The chemical problem at this site is to cover two different surfaces with one antibody Fv. The target, the co-chaperonin GroES from the Patescibacteria group, offers a lysine-rich N-terminal stretch beside strands that carry valine and isoleucine among charged residues. Structures and effects on binding are all computed here, and none is measured.

Target sequence: MAKKPNIEPLGENVLIEPAKSNSKTASGIVLPDTSEEKPQEGVVIAVGMDKKIKVKAGQKVIYSKYSGNEIKIGEAEYLLVKNEDILAIVK

Starting design: VH: QVQLVQSGAEVKKPGASVKVSCKASGYDFRYVYLHWVRQAPGQGLEWMGWILPGAAYINYAQKFQGRVTMTRDTSISTAYMELSRLRSDDTAVYYCARDRPKEYSAFFYGLAYWGQGTLVTVSS VL: DIQMTQSPSSLSASVGDRVTITCRASQSVDTDLNWYQQKPGKAPKLLIYAASNLQSGVPSRFSGSGSGTDFTLTISSLQPEDFATYYCQQDDYYPDTFGQGTKVEIK

Co-folded model of the target and the binder:
Amino acid sequence: MAKKPNIEPLGENVLIEPAKSNSKTASGIVLPDTSEEKPQEGVVIAVGMDKKIKVKAGQKVIYSKYSGNEIKIGEAEYLLVKNEDILAIVK
Amino acid sequence: QVQLVQSGAEVKKPGASVKVSCKASGYDFRYVYLHWVRQAPGQGLEWMGWILPGAAYINYAQKFQGRVTMTRDTSISTAYMELSRLRSDDTAVYYCARDRPKEYSAFFYGLAYWGQGTLVTVSS
Amino acid sequence: DIQMTQSPSSLSASVGDRVTITCRASQSVDTDLNWYQQKPGKAPKLLIYAASNLQSGVPSRFSGSGSGTDFTLTISSLQPEDFATYYCQQDDYYPDTFGQGTKVEIK
Repeated sequence: MAKKPNIEPLGENVLIEPAKSNSKTASGIVLPDTSEEKPQEGVVIAVGMDKKIKVKAGQKVIYSKYSGNEIKIGEAEYLLVKNEDILAIVK
Repeated sequence: QVQLVQSGAEVKKPGASVKVSCKASGYDFRYVYLHWVRQAPGQGLEWMGWILPGAAYINYAQKFQGRVTMTRDTSISTAYMELSRLRSDDTAVYYCARDRPKEYSAFFYGLAYWGQGTLVTVSS
Repeated sequence: DIQMTQSPSSLSASVGDRVTITCRASQSVDTDLNWYQQKPGKAPKLLIYAASNLQSGVPSRFSGSGSGTDFTLTISSLQPEDFATYYCQQDDYYPDTFGQGTKVEIK
């Protein structure tokens, strides 16, 4: 029984649900799970109110994992990352 | 204004599959969770799962895992729920429903918009 | 799954009466509790979200309160159009779960 995240980011922060290693993604992108410097894929769950943020909740993105603050809710893992560390929107 | 328009009623035999459609309008279909909820005759409401259409992110209620498939076609703003290996106790009205909109979050509070429902009858 | 228990299962009331319906969750759902109204042959209609927030277009005679495990829906002055079945729903945990419903009938 998994608790839903109830987190609203402040400022330039963006809440992301990371894609799991070797897990299915809608885009078909498979990211290595051992690379500490390779970008990660995830879904934007919520965004802060800063106007610099150009991503929207519900978009799939590629981001730099070194900038994120990890948040665990039960067994689910989320990241708070800064807008500047979101590298691409996956279309 | 937000509208969710569902496909028409269906009659199925046990063991068959059914695919219900839900066409959304009045908002950006890609970025808002769309839920499927059913209601057996004279009974309460049962959550089946959701899809986040842009990302094709899906969460199925465990009770339906392995029998339900939720898909979408974003080019026509339409979601689909397919239920396989139908049994007589799958007879219900099936609703699509959208979370309450929030500009900055994919998660919303409450199911603010509902389709008109699709009656699926499973009988021998 | 979180079990949602509504009380009463049904009630009869007169136009103008104050009606109170309760909902109890089997564990805390914080304030992630919604209330719906459903009339025969119609889809549910959201009344209250996040325990106490009135949905747009819903008359102010409807109000919600509570947190944790105990929640209340109040209709301050029952109107003829309030004849319906009412459901609570938690959306704090997967799967979302609904109460069994409370049928409100006119005396």

Numbering runs sequentially along each chain, without an antibody numbering scheme. At the start, the light chain holds the target's N-terminus, Met1 to Lys4, while the heavy chain mainly covers the strands. Each variant is compared with the parent, the best design up to that point.

## Variant 1

Heavy-chain Ala106, in CDR3, only grazes target Ile45 and Ala57. Changing Ala106 to Leu gives a better predicted binder, which becomes the parent.

The leucine lies against target Ile45, Ala57 and Gly58 and makes a backbone hydrogen bond with Ile45. Heavy-chain CDR2 also gains hydrogen bonds to target Ala19 and Lys60. The larger nonpolar side chain probably fills space that alanine leaves empty, seating the loop against the strand.

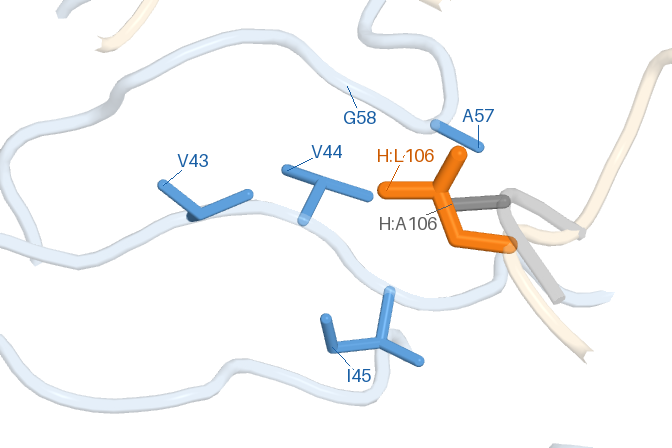
Heavy-chain Ala106 to Leu near target Ile45, Ala57 and Gly58, with the old side chain gray, the new one orange and the target blue. Only one of the repeated predictions is pictured each time, with dashes for its possible hydrogen bonds; the discussion ignores those that don't recur across predictions.

## Variant 2

The heavy chain takes Leu52 to Ile, Tyr57 to Val, Tyr104 to Asn and Phe108 to Gly. In the parent, Leu52 and Tyr57 share target Val43, Tyr104 meets Val47, and Phe108 rests on Lys4.

The predicted loss is large, and no reliable complex emerges. Shrinking several aromatic side chains at once may remove too much contact surface.

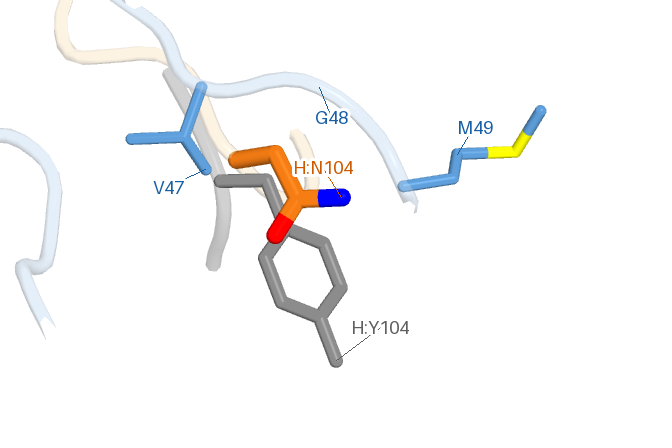
Heavy-chain Tyr104 to Asn, with target Val47, Gly48 and Met49.

## Variant 3

Heavy-chain Tyr57 to Gln and Phe107 to Tyr accompany light-chain Asp30 to Tyr and Tyr94 to Gly. Tyr57 touches target Glu17, Ala19 and Val43, and Phe107 covers a largely nonpolar patch including Pro5, Ile7, Leu15 and Ile45. Asp30 pairs with target Lys3, while Tyr94 contacts Ala2 and Lys4.

This variant ranks far lower, and its placement is uncertain. Both target surfaces are disturbed together, so the cause cannot be localized.

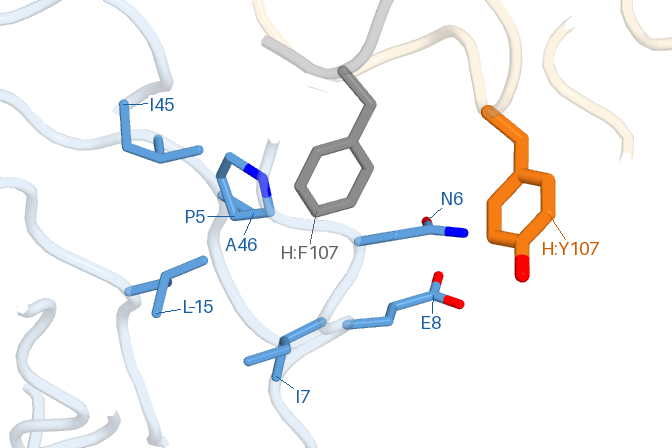
Heavy-chain Phe107 to Tyr laid onto the parent's pose, near target Pro5, Ile7, Leu15 and Ile45.

## Variant 4

Heavy-chain Phe107 to Gln replaces the ring on that nonpolar patch, and light-chain Tyr94 to Val replaces the one beside target Ala2 and Lys4.

The pair is predicted to be very damaging, again with no dependable binding geometry. A polar amide may suit the patch poorly, or valine may cover too little of the N-terminus.

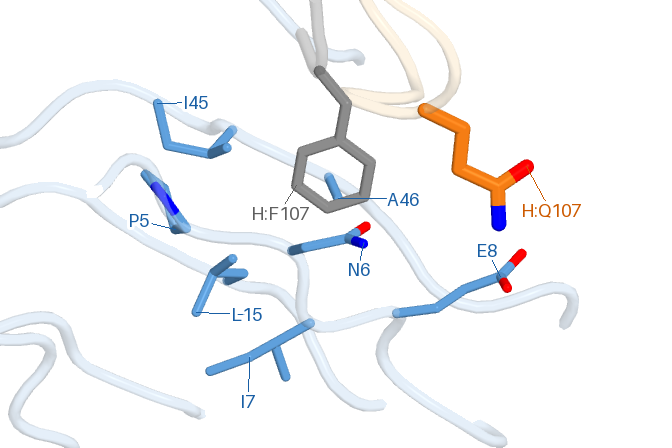
Heavy-chain Phe107 to Gln laid onto the parent's pose, near target Pro5, Ile7, Leu15 and Ile45.

## Variant 5

Heavy-chain Leu52 to Ile, Phe107 to Asn and Phe108 to Tyr come with light-chain Asp96 to Leu. Leu52 touches target Val43 and Gly58, Phe107 covers its patch, and Phe108 and Asp96 both engage Lys4.

The result is a poorer predicted binder. Ile52 loses Val43, Asn107 makes only glancing contact, and Leu96 leaves the interface. Light-chain Asp32 and Asp91 take over the pairing with target Lys4, so lost nonpolar contact and lost heavy-chain CDR2 hydrogen bonds seem the likelier costs.

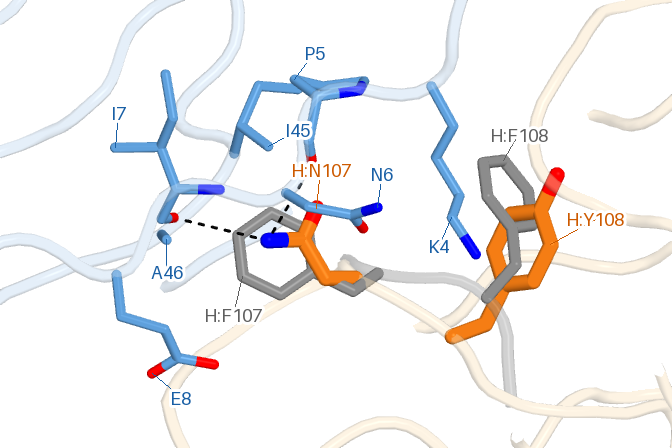
Heavy-chain Phe107 to Asn and Phe108 to Tyr, with target Lys4 through Glu8, Ile45 and Ala46.

## Variant 6

The substitutions are heavy-chain Tyr31 to Phe and Leu106 to His, with light-chain Asp92 to Asn and Asp96 to Tyr. Tyr31 touches target Gly58 and Gln59, Leu106 sits on Ile45, and the aspartates pair with Lys3 and Lys4, respectively.

This combination is expected to be a weaker binder. His106 finds hydrogen bonds to target Glu8 and Ile45 but leaves Ala57 and Gly58. Both replaced aspartates forfeit their salt bridges, which plausibly contributes.

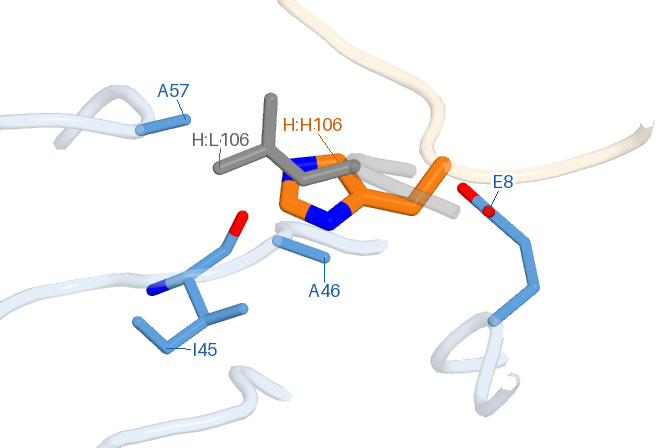
Heavy-chain Leu106 to His, with the parent laid onto the new pose, near target Glu8, Ile45, Ala46 and Ala57.

## Variant 7

The heavy chain receives Tyr57 to Trp, Tyr104 to Asn, Phe107 to Ile and Phe108 to Glu. The old rings lie at target Val43, Val47, the Pro5 patch and Lys4, in that order.

A predicted gain makes this the new parent. Trp57 spreads across target Glu17, Pro18, Ala19, Gly42 and Val43, and Glu108 forms a salt bridge with Lys4. Asn104 still touches Val47, while Ile107 keeps only Asn6. The broad indole and added charge pairing may outweigh the smaller contact at 107, though neither is tested alone.

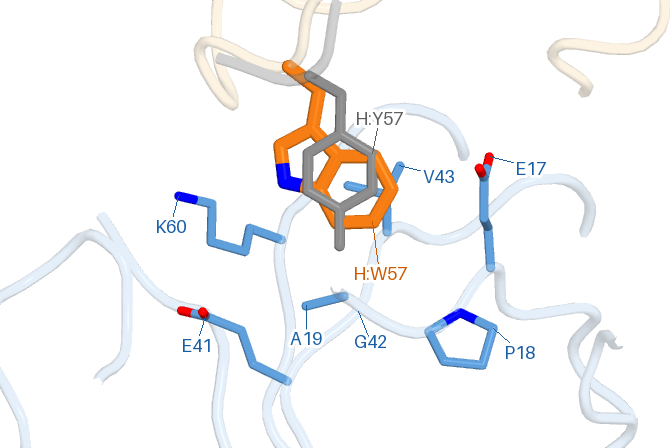
Heavy-chain Tyr57 to Trp, with target Glu17, Pro18, Ala19, Gly42 and Val43.

## Variant 8

Heavy-chain Ala55 to Val, next to target Lys60, joins light-chain Asp30 to Glu, Tyr94 to Ile and Asp96 to Glu. The old light-chain residues hold target Ala2, Lys3 and Lys4.

The variant ranks much lower. Both salt bridges and the backbone bond at 94 survive, but Val55 loses the hydrogen bond to Lys60. These modest changes hardly explain so large a drop, and retaining the charges is evidently not enough.

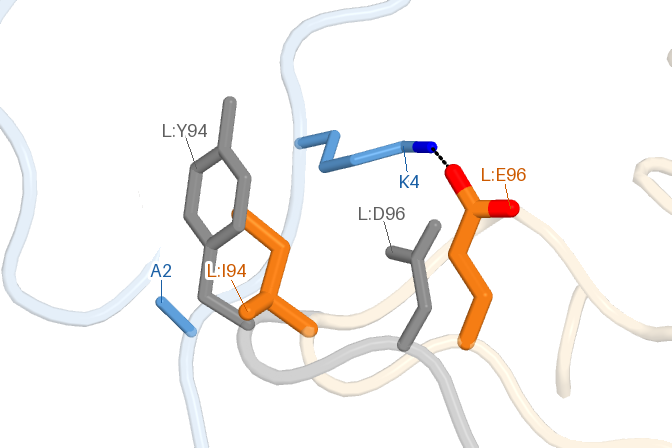
Light-chain Tyr94 to Ile and Asp96 to Glu, with target Ala2 and Lys4.

## Variant 9

Heavy-chain Ile58 to Thr changes a CDR2 residue with no lasting target contact. It is predicted to be tolerated, with essentially no change in rank, and the parent stays. Threonine also remains off the target and keeps isoleucine's branched shape, which may explain the indifference.

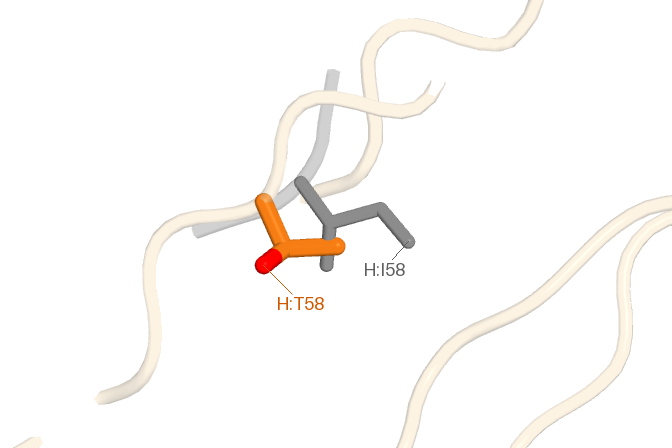
Heavy-chain Ile58 to Thr, with no target residue close enough to draw.

## Variant 10

Heavy-chain Leu52 to Ala and Leu106 to Ile are combined with light-chain Asp32 to Pro and Tyr94 to Val. The leucines cover target Val43, Ile45 and Gly58, Asp32 brushes Asn6, and Tyr94 holds Ala2 and Lys4.

A large predicted loss follows, with no trustworthy docking. Reduced nonpolar cover or a proline-distorted loop could be responsible. Every variant replacing Tyr94 has fared badly, though always with other substitutions present.

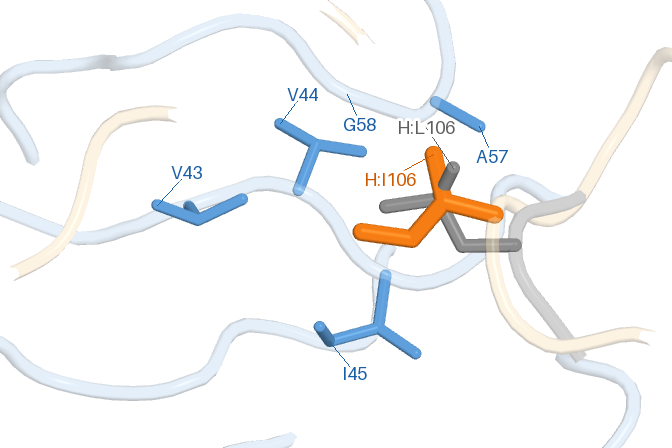
Heavy-chain Leu106 to Ile, near target Val43, Ile45, Ala57 and Gly58.

## Variant 11

Heavy-chain Tyr33 to Asp alters a residue just reaching target Ile45. Light-chain Asp92 to Met alters one that pairs with Lys3 and bonds to the Lys4 backbone.

The design is expected to be a much weaker binder. Met92 keeps the backbone bond, but target Lys3 loses its salt bridges to both this position and light-chain Asp30. Asp33 makes no lasting contact. Leaving the lysine unpaired and putting a charge near Ile45 may both be costly.

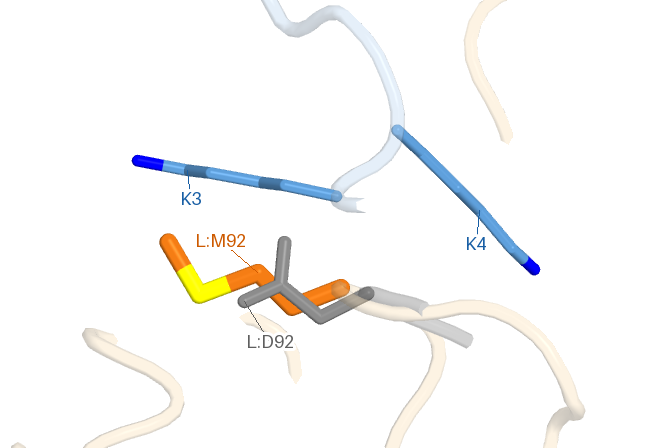
Light-chain Asp92 to Met, with target Lys3 and Lys4.

## Variant 12

In heavy-chain CDR3, Lys102 to Arg replaces the salt-bridge partner of target Glu8, and Ile107 to Val shortens the residue against Asn6.

The ranking is about level, so neither is kept. Arg102 gives up the salt bridge, Val107 touches target Pro5, and heavy-chain Leu106 regains Ala57. The Glu8 pairing appears dispensable or readily offset.

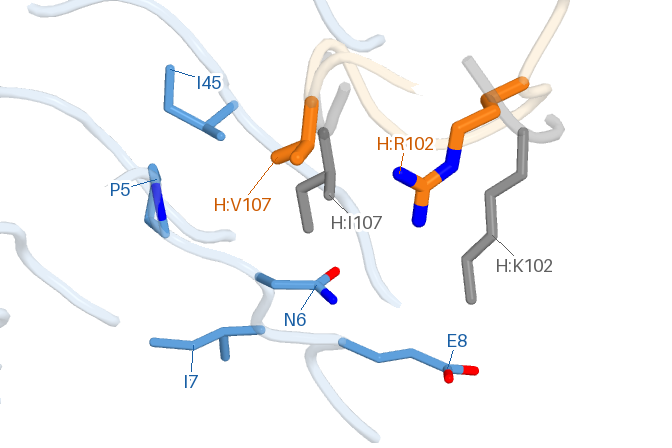
Heavy-chain Ile107 to Val and Lys102 to Arg, with target Pro5 through Glu8 and Ile45.

## Variant 13

Heavy-chain Pro101 to Thr changes a CDR3 residue that makes no persistent contact with the target. It is predicted to be strongly damaging.

Thr101 is also out of contact, but heavy-chain Trp57 shifts from target Ala19 and Gly42 toward Ile45. Proline restricts the backbone, so in this parent its removal may alter the loop and the seating of the Fv.

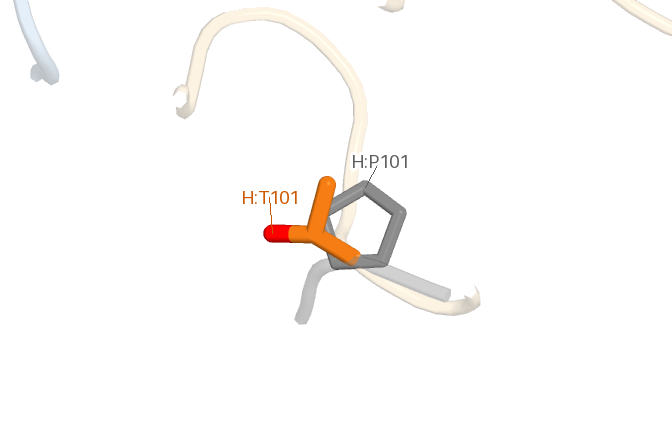
Heavy-chain Pro101 to Thr, with the parent laid onto the new pose and no target residue close enough to draw.

## Variant 14

Heavy-chain Ser105 to Gly and Ile107 to Met flank Leu106. The serine skims target Ile45, Ala46 and Ala57, and the isoleucine touches Asn6.

This is a far poorer predicted binder, lacking a well-defined complex. Glycine may loosen the backbone that meets the strand, although methionine could also be responsible.

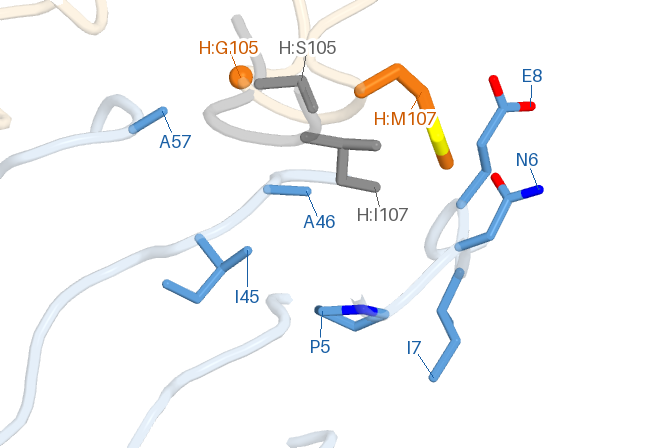
Heavy-chain Ile107 to Met and Ser105 to Gly, near target Asn6, Ile45, Ala46 and Ala57.

## Variant 15

The heavy chain takes Ala55 to Ser, Trp57 to Tyr, Ile107 to Phe and Glu108 to Tyr. The old residues contact target Lys60, the Glu17 to Ala19 stretch with Val43, Asn6 and Lys4, respectively.

Predicted binding is about unchanged, and the parent stands. Tyr57 covers less but bonds to the Ala19 backbone, Phe107 reaches Pro5, Leu15 and Ile45, and Tyr108 hydrogen-bonds to Lys4. Contact gained at 107 may balance contact surrendered elsewhere.

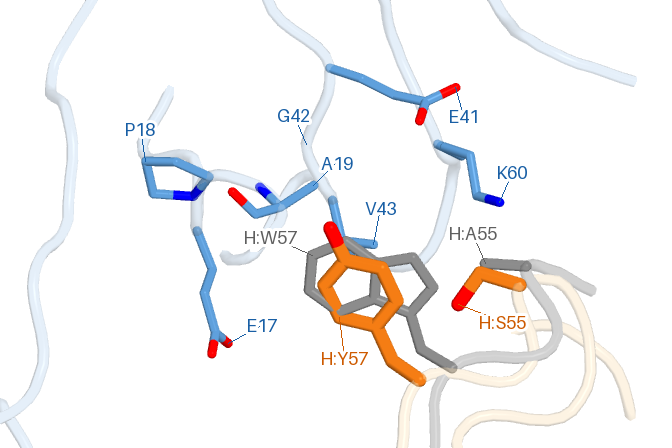
Heavy-chain Trp57 to Tyr and Ala55 to Ser, near target Glu17, Ala19, Val43 and Lys60.

## Variant 16

Heavy-chain Ile58 to Thr is paired with heavy-chain Asp99 to Ser, in CDR3. Neither old residue has a lasting target contact.

The pair is predicted to be advantageous and is carried forward. Both positions stay off the target, but heavy-chain Lys102, Ser105 and Leu106 gain contacts with target Asn6, Ala46 and Ala57, while Glu108 releases Lys4. Since Thr58 alone is neutral, Ser99 is the likelier contributor, perhaps by letting CDR3 settle differently.

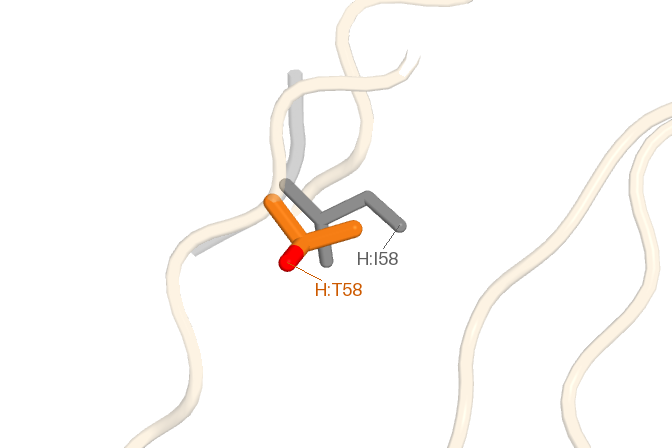
Heavy-chain Ile58 to Thr, with no target residue near enough to show.

## Variant 17

Heavy-chain Val32 to Ser, Ala56 to Phe, Pro101 to Thr and Tyr109 to Leu span all three heavy-chain CDRs. None of the old residues is in sustained contact with the target.

The variant ranks higher and replaces the parent. The new residues also stay off the target, yet heavy-chain Lys102 and Glu108 recover their salt bridges with target Glu8 and Lys4. The effect is presumably indirect. Thr101, damaging alone in the earlier parent, is accommodated here, so its effect seems to depend on the surrounding sequence.

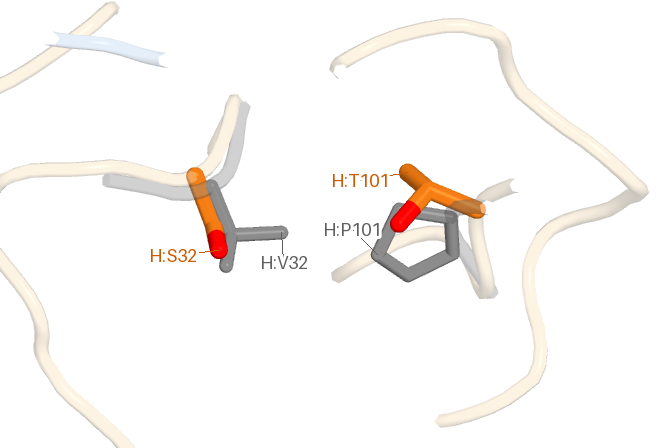
Heavy-chain Val32 to Ser and Pro101 to Thr, with no target residue close enough to draw.

## The resulting design

The best design is variant 17, which carries the substitutions of variants 1, 7 and 16 as well as its own. It is a far better predicted binder than the start, with a confidently modelled interface and an unchanged light chain.

Final design: VH: QVQLVQSGAEVKKPGASVKVSCKASGYDFRYSYLHWVRQAPGQGLEWMGWILPGAFWTNYAQKFQGRVTMTRDTSISTAYMELSRLRSDDTAVYYCARSRTKENSLIELGLAYWGQGTLVTVSS VL: DIQMTQSPSSLSASVGDRVTITCRASQSVDTDLNWYQQKPGKAPKLLIYAASNLQSGVPSRFSGSGSGTDFTLTISSLQPEDFATYYCQQDDYYPDTFGQGTKVEIK

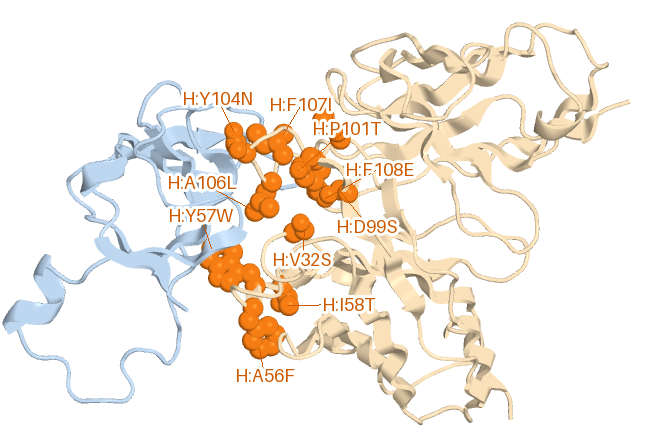
The whole final complex, with the target pale blue, the binder pale orange and side chains that differ from the start as orange spheres.

## What this target wants

On the strands, the predictions favor nonpolar cover backed by main-chain hydrogen bonds. The clearest case is leucine at heavy-chain 106, against target Ile45, Ala57 and Gly58. Heavy-chain Leu52 and an aromatic residue at 57 cover Val43, while Ala55 and Asn104 bond through the backbone to Lys60 and Val47. Heavy-chain 107 accepts Phe, Ile or Val in suitable contexts, whereas variants with Tyr, Gln, Asn or Met there all rank lower.

At the target's N-terminus, the predictions favor carboxylates: light-chain Asp30 and Asp92 for Lys3, and light-chain Asp96 with heavy-chain Glu108 for Lys4. Light-chain Tyr93 and Tyr94 add aromatic cover.

They disfavor combinations that neutralize those light-chain aspartates, replace Tyr94 or put glycine into heavy-chain CDR3, though none of these is isolated. Loop positions off the interface also matter to predicted binding, and are best judged together with their neighbors.